# Fitting a minibinder to a bacterial four helix bundle

How does a small protein grip a surface where charged side chains, nonpolar patches and exposed loop backbone lie side by side? Covering nonpolar surface is usually favorable, but a polar group that loses its water needs a new partner. That is the problem posed by this site on a bacterial four helix bundle protein.

Target sequence: MEMRLEELEVYQEAMRIGEVVWGIVAKWDFFAKDTVGKQWVRAADSMAANLSEGFGRFHHKENKQYGYYSRGSLFEAKTWLNKAHHRSLIEKEAFQELSSALDTLGRRLNAYIKSIGPTTVRVKESGPEWDTNDATKAQMTNDQ

The binder has 80 residues and meets the target with its first and second helices.

Starting design: NDDEDEELVDKIVAELDALLNDIIVVRKMESPPDEFASDVRESALEEFDDIIADFPGLSPETVAEIKRRFLAIIRRKLSQ

In silico complex, binder last:
């Protein structure tokens, strides 16, 4: 289970962005760290943390809900990025690179969330195609 | 324009590739084996349309090239 979490590129990118935010905030003076920095680091780290918590859930609805929480954290991280920019706490190039990375992450996150659970457009027909399953298909409580 | 267009195309294709990998991970866990390939293709093509919508300046010819490259990636990953 956890090895498969680390295979998710959306998780890897969320983790990478969290480290970039940490590296930027770590250089700030105490006032900026204790105000904007604290909030921004928390939001940025929550993107991956929520994905990991959802990935550990048994039910698709719970997993998807944590995907939505991760998306909420992404929007908050964008808000703190914008505030840091307006308060002259980040360089123009870093601001542009992170804005682009968060946009890309948002698209990946939306796609990941959509992929969780059964597809809504498929109507599965039951029929003899499952006769390649042995006759035990009918019991489904399953023989041993 | 030419070099920047090619670089943008490569970036979009790489983004689609990464997105496809995540779709595959999820569908391996959640799709029945006989629905896996069709579920991946369906999800991937929906996401292609969504991503292309974020780049309205692309010519129809460029969009077709991106789609061709993405379809080849899908075929390759699903043949494994």
């Amino acid at each position: 289970m956890e090895m498969r979490l680390e295979e998710l590129e959306v998780y890897q990118e969320a983790m990478r962005i969290g480290e970039v935010v940490w590296g930027i905030v770590a250089k700030w003076d105490f006032f900026a760290k204790d105000t904007v920095g604290k909030q921004w680091v928390r939001a940025a780290d929550s993107m991956a943390a929520n994905l990991s918590e959802g990935f550990g859930r048994f039910h698709h609805k719970e997993n998807k809900q944590y995907g939505y929480y991760s998306r909420g954290s992404l929007f908050e991280a964008k808000t703190w990025l914008n505030k840091a920019h307006h308060r002259s706490l980040i360089e123009k190039e870093a601001f542009q690179e992170l804005s682009s990375a968060l946009d890309t992450l948002g698209r990946r996150l939306n796609a990941y969330i959509k992929s969780i659970g059964p597809t809504t457009v498929r109507v599965k027909e039951s029929g003899p195609e499952w006769d390649t399953n042995d006759a035990t298909k009918a019991q489904m409580t399953n023989d041993q | 324009n030419d070099d920047e267009d090619e670089e943008l195309v490569d970036k979009i294709v790489a983004e689609l590739d990464a997105l496809l990998n995540d779709i595959i991970v999820v569908r391996k866990m959640e799709s029945p084996p006989d629905e896996f390939a069709s579920d991946v293709r369906e999800s991937a093509l929906e996401e292609f349309d969504d991503i292309i919508a974020d780049f309205p300046g692309l010519s129809p010819e460029t969009v077709a090239e991106i789609k061709r490259r993405f379809l080849a990636i899908i075929r390759r990953k699903l043949s494994q």

All structures and binding changes here are computed, not measured. Each mutant is compared with the parent, meaning the best design so far, and substitutions are always in the binder.

## The middle of helix 1

Binder L19, in helix 1, rests against target A111. What does L19→I do?

Prediction: The modelled interaction gets much stronger, and this mutant becomes the parent. I19 touches target R108 as well as A111, while binder I51 and D54 settle against target R107. Branching closer to the backbone probably fits this surface better.

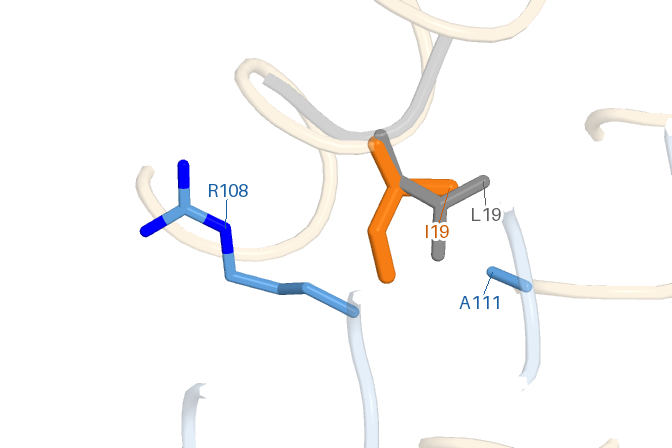
L19→I beside target R108 and A111, with the old side chain gray, the new one orange and target residues blue. These views use one predicted model apiece and draw its polar contacts as dashes; the text goes by what most predictions agree on, which may be fewer bonds.

Binder I19 lies against target R108 and A111, and D50 in helix 2 forms a salt bridge with target K114. How does I19→Q + D50→K fare?

Prediction: The pair is predicted to diminish binding greatly, and no reliable pose emerges. A polar amide in a nonpolar contact and a lysine facing another lysine could each be responsible.

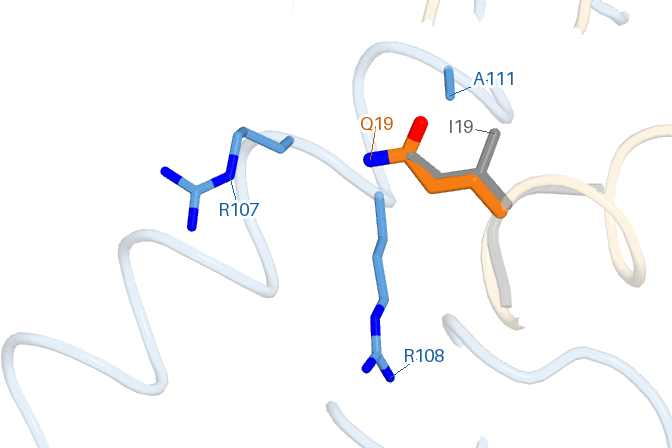
I19→Q with target R107, R108 and A111.

Binder D22 touches target L8 and E9 and hydrogen bonds to the backbone of E9 and V10. What happens with D22→H?

Prediction: The modelled interaction gets far weaker, and the binder cannot be placed with confidence. A compact carboxylate suits backbone NH groups, an arrangement that the larger histidine ring probably cannot reproduce.

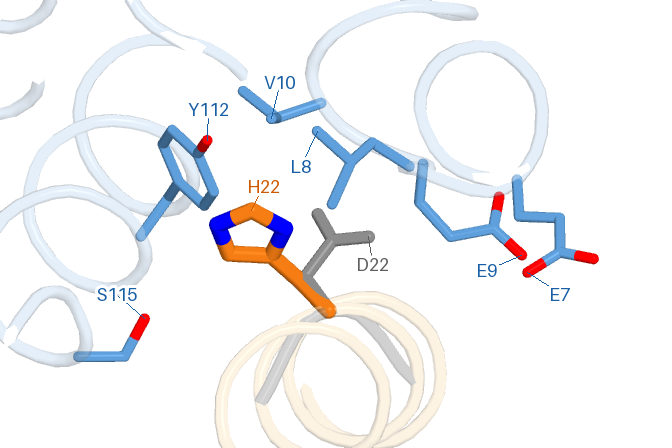
D22→H, laid onto the parent's pose, near target L8, E9 and V10.

## Around target F55 and the G117 loop

Binder M29 leans on target F55, while S43 in helix 2 has no steady partner. What comes of M29→R + S43→L?

Prediction: This is predicted to boost binding greatly, and both substitutions are carried forward. R29 still lies against target F55 and adds a hydrogen bond to its backbone. L43 reaches target S115 and T119, and binder V26 picks up target I116. Either substitution, or both, could supply the gain.

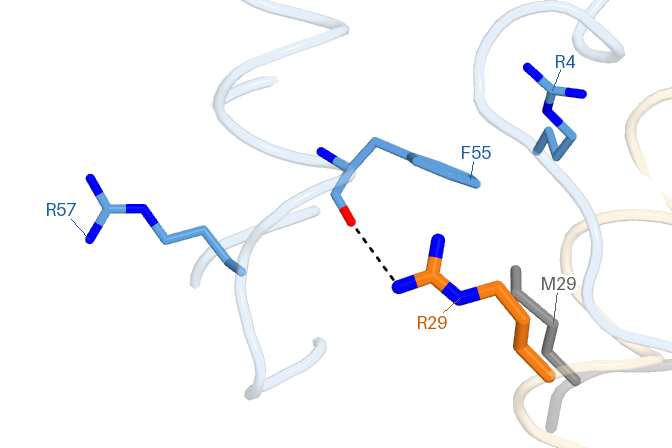
M29→R with target R4, F55 and R57.

Binder V25 contacts target M3, L8 and F55, and binder E30 touches target I116 and hydrogen bonds to the G117 backbone. What about V25→S + E30→K?

Prediction: The modelled interaction weakens sharply. The binder shifts, S25 keeps only target M3, and K30 merely grazes target H60 and I116. Binder R29 also loses its backbone hydrogen bond. Lost nonpolar packing and lost polar anchoring may both contribute.

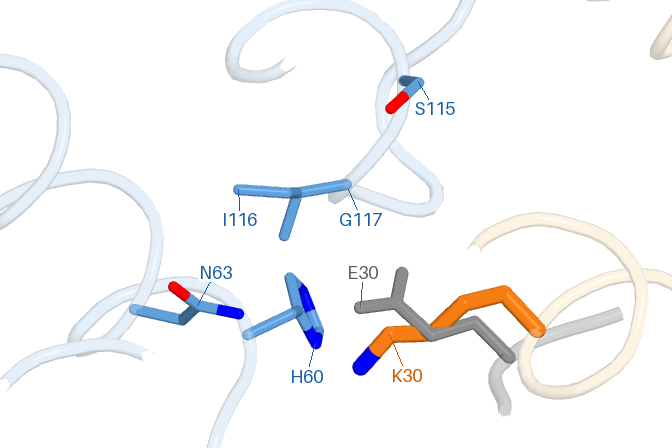
E30→K near target H60, I116 and G117.

Binder R27 hydrogen bonds to the backbone of target S115 and G117, close to the like charge of target R122. What is the effect of R27→I?

Prediction: It is predicted to diminish binding greatly. I27 only brushes target S115, and its side chain cannot donate hydrogen bonds. Those bonds apparently outweigh any repulsion between the arginines.

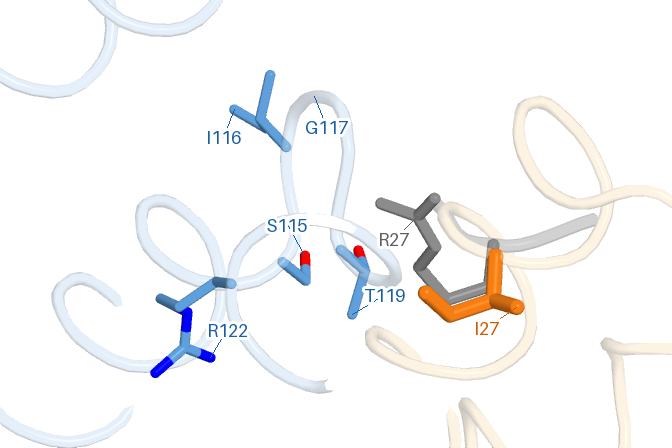
R27→I with target S115, G117 and R122.

## Along the target's basic helix

Binder E15 touches target T104 and forms a salt bridge with R107; binder E47 touches target A111 and pairs with K114. Where does E15→Y + E47→A lead?

Prediction: Modelled binding is about the same, so the parent stays. Y15 keeps target T104, and A47 hardly reaches A111. Both salt bridges go, but binder E46 takes over the pairing with target K114, which may cushion the loss.

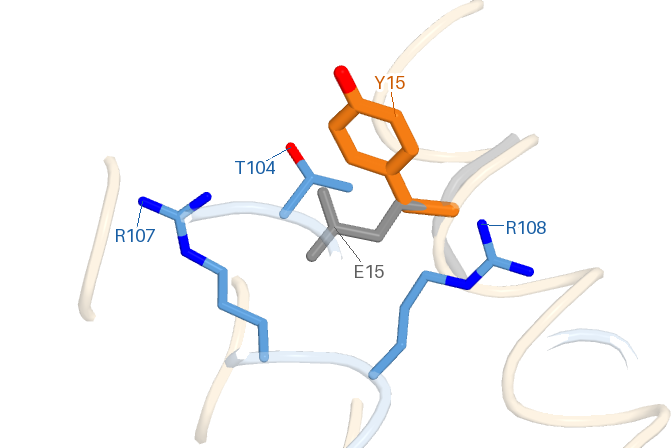
E15→Y beside target T104, R107 and R108.

Binder A18 sits against target E9, and binder E47 against target A111 and K114. How does A18→H + E47→W compare?

Prediction: The modelled interaction gets weaker. H18 hydrogen bonds to target E9 and touches R108, while W47 covers target N110, A111 and K114. Binder L43 slips off target T119, but the contacts do not clearly explain the decline.

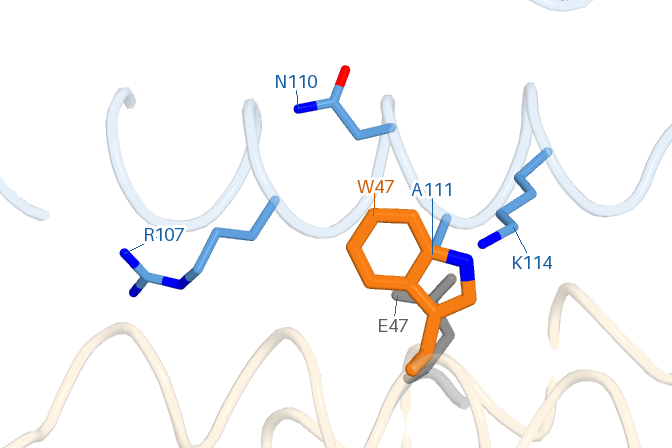
E47→W with target N110, A111 and K114.

## The surface around target S115 and I116

Binder E30 meets target I116 and the G117 backbone, and binder L43 covers target S115 and T119. What does E30→Q + L43→A do?

Prediction: The pair is predicted to diminish binding by a wide margin. Q30 keeps the backbone hydrogen bond but touches target H60 instead of I116. A43 has no steady contact, and binder V26 loses target I116. Thinner packing along this stretch is a plausible cause.

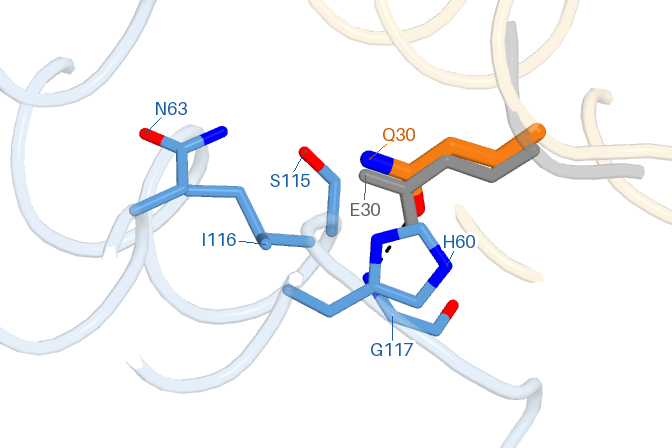
E30→Q near target H60, I116 and G117.

Binder V26 nestles among target Y112, S115 and I116. What follows from V26→W?

Prediction: The modelled interaction gets much weaker. W26 reaches target M3 and F55 and hydrogen bonds to Y112, but its neighbors suffer: binder D22 stops packing against target V10, R29 stops packing against target F55, and E30 loses its bond to target G117. The large ring probably crowds them out of position.

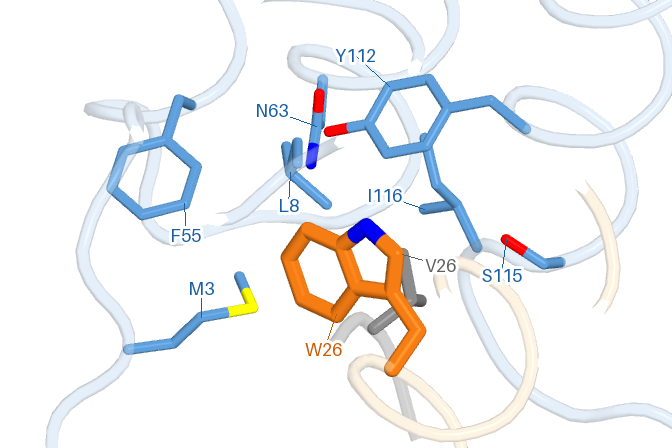
V26→W among target M3, F55, Y112 and I116.

In helix 2, binder E35 forms a salt bridge with target R122, and L43 contacts target S115 and T119. How does E35→K + L43→S turn out?

Prediction: It is predicted to diminish binding. Neither new residue holds a steady contact. This fits a useful role for leucine at 43, although the lost salt bridge may matter too.

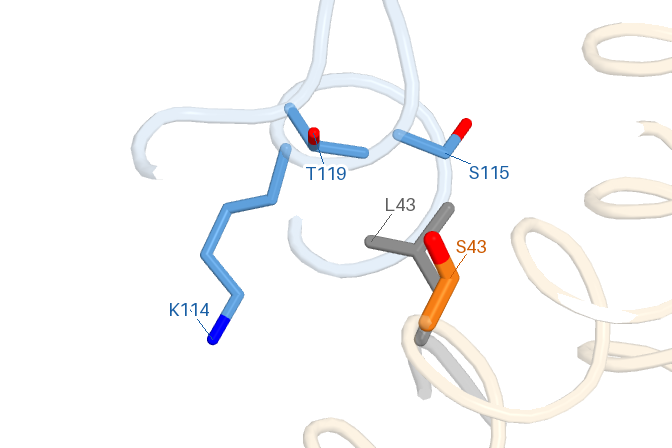
L43→S with target K114, S115 and T119.

## Polar and nonpolar contacts along helix 1

Binder E15 lies against target T104 and pairs with the charge of R107. What does E15→Q change?

Prediction: The modelled interaction is essentially unchanged, and the parent is kept. Q15 only skims target T104, R107 and R108. The salt bridge seems to add little, perhaps because water competes well for both charges.

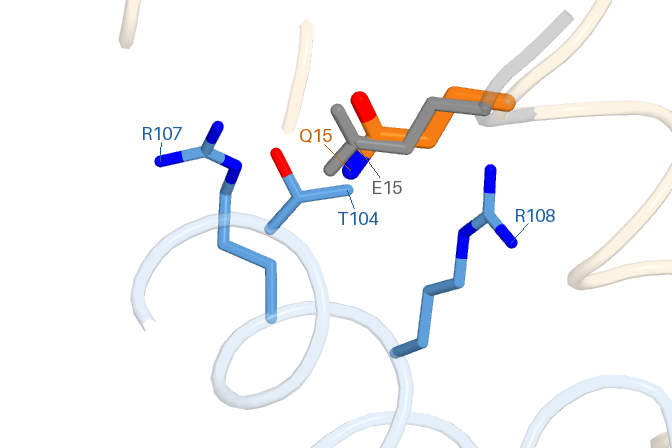
E15→Q beside target T104, R107 and R108.

Binder D22 holds the backbone of target E9 and V10, and binder V26 fits against target Y112, S115 and I116. What about D22→M + V26→A?

Prediction: The modelled interaction gets far weaker, with no dependable pose. Methionine lacks the carboxylate and alanine fills less space than valine, so both sites probably suffer.

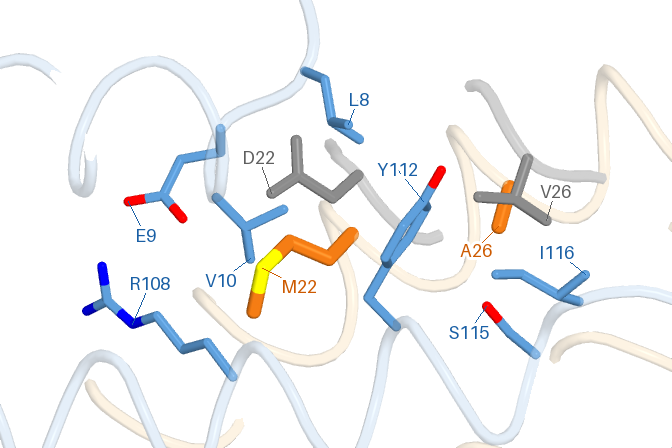
D22→M + V26→A with target E9, V10, Y112, S115 and I116.

Binder E15 pairs with target R107, and binder R27 bonds to the backbone of target S115 and G117. How does E15→H + R27→F fare?

Prediction: This is predicted to diminish binding severely, leaving the pose uncertain. Position 15 has tolerated other changes, so the loss of arginine's hydrogen bonds is the likelier cause.

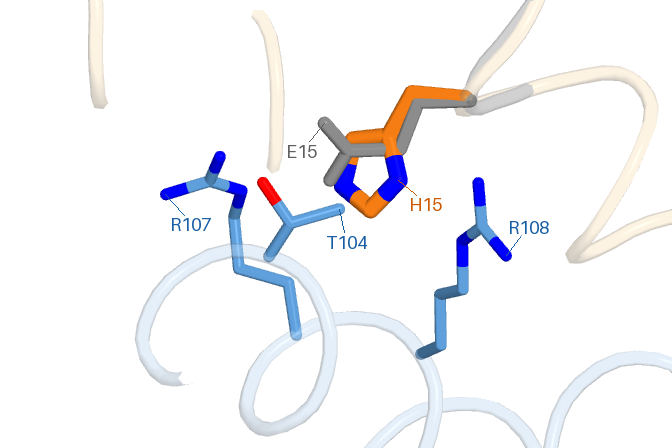
E15→H, laid onto the parent's pose, with target T104, R107 and R108.

Binder I19 touches target R108 and A111, while binder R27 engages the backbone of target S115 and G117. What happens with I19→Q + R27→L?

Prediction: The modelled interaction is again much weaker, and no convincing placement appears. Leucine cannot replace arginine's hydrogen bonds, and glutamine may fit poorly at 19, though it has appeared only alongside other substitutions.

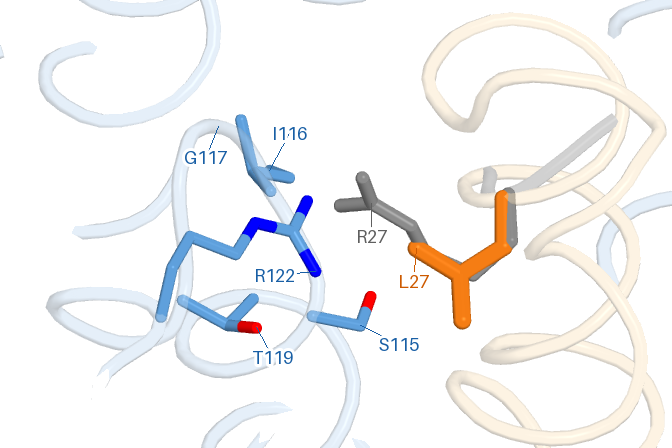
R27→L, laid onto the parent's pose, near target S115, G117 and R122.

Binder V26 contacts target Y112, S115 and I116. What does V26→M do?

Prediction: It is predicted to diminish binding. M26 trades target I116 for F55, and binder D22 no longer packs against target V10. The penalty is smaller than with tryptophan, perhaps because a flexible chain adapts better to a space that suits valine.

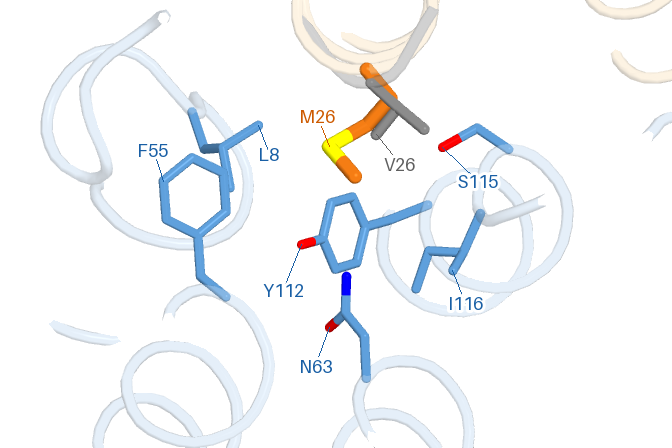
V26→M among target F55, Y112, S115 and I116.

## The rim of the interface

Binder E42, in helix 2, makes only glancing contact with target T120. What comes of E42→K?

Prediction: Modelled binding holds roughly level, and the substitution is not kept. K42 hydrogen bonds to the backbone of target T119, but the cost of ordering a flexible lysine may cancel the benefit.

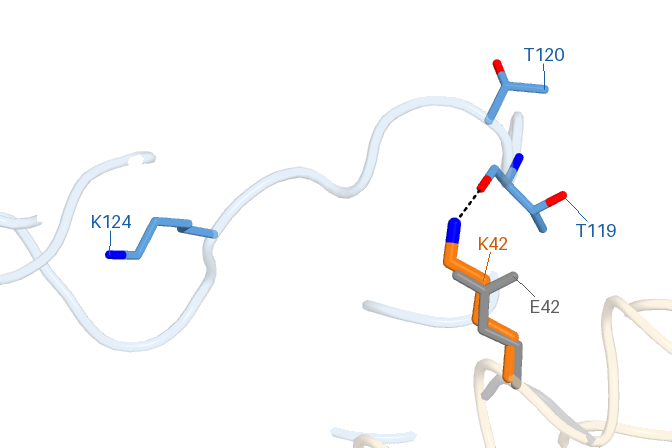
E42→K with target T119, T120 and K124.

Binder E15 contacts target T104 and R107, and binder K28 rests on target M3. How does E15→H + K28→A compare?

Prediction: The modelled interaction stays about the same, and the parent remains. H15 touches and hydrogen bonds to target R108, while A28 scarcely reaches target M3. Histidine's tolerance here further implicates R27→F in the earlier E15→H + R27→F mutant.

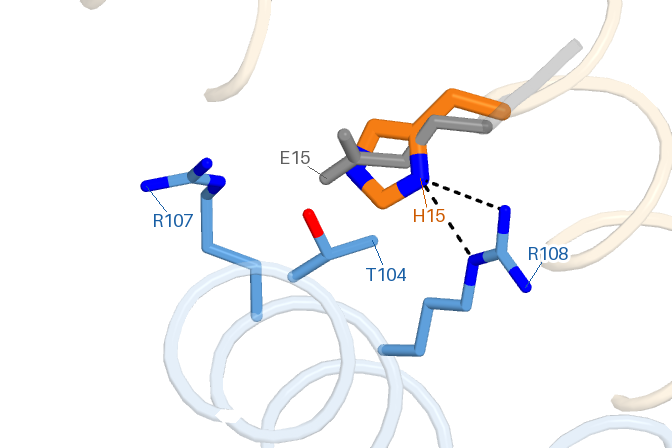
E15→H beside target T104, R107 and R108.

Binder E47 touches target A111 and pairs with K114, while binder D54 only just reaches target R107. What does E47→A + D54→W do?

Prediction: The pair is predicted to boost binding, and both substitutions are kept. W54 lies against target R107, as does binder I51. A47 has little contact with target A111, and binder E46 pairs with target K114. An aromatic face against arginine is a plausible source of the gain, since E47→A was part of a neutral pair before, but neither substitution is tested alone.

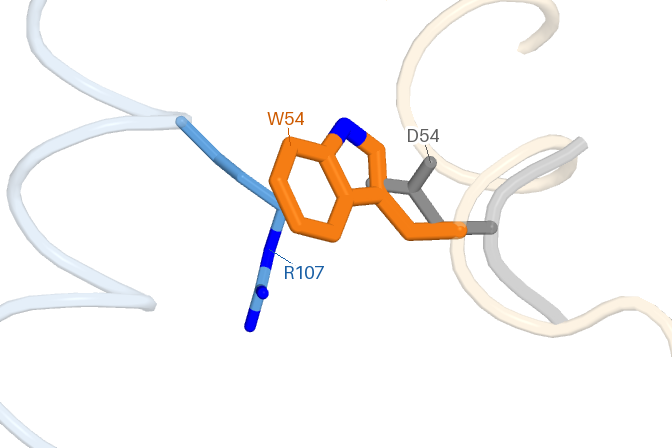
D54→W with target R107.

## The whole interface

The best design carries L19→I + M29→R + S43→L + E47→A + D54→W. It is predicted to bind much more strongly than the starting design, and its interface is modelled with confidence.

Final design: NDDEDEELVDKIVAELDAILNDIIVVRKRESPPDEFASDVRELALEAFDDIIAWFPGLSPETVAEIKRRFLAIIRRKLSQ

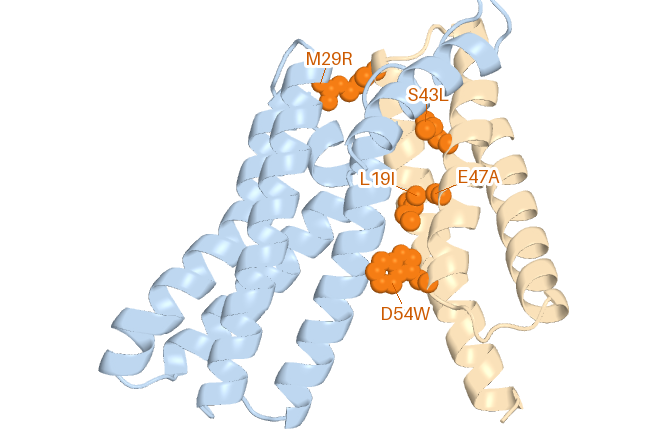
The final complex, with the target pale blue, the binder pale orange and side chains that differ from the start as orange spheres.

The predictions favor a binder whose first helix satisfies the target's exposed backbone. That means aspartate at 22 for target E9 and V10, and arginine at 27 for target S115 and G117. Binder R29 and E30 add backbone bonds to target F55 and G117, though their support comes from paired substitutions.

Around these anchors, the predictions favor closely fitting nonpolar side chains: isoleucine at 19 against target R108 and A111, and valine at 26 against target Y112, S115 and I116. Paired substitutions also support valine at 25, leucine at 43 and tryptophan at 54. Acidic residues on helix 2 complement target K114 and R122, while binder positions 15, 28 and 42 appear more forgiving, and 47 accepts alanine.

The models argue against replacing the backbone-binding side chains at 22 and 27 or enlarging 26. Less directly, they disfavor polar residues at 19 and 25, small ones at 43, and lysines facing the target's positive charges. Extra contacts appear to be a poor trade when they displace the ones that anchor the binder.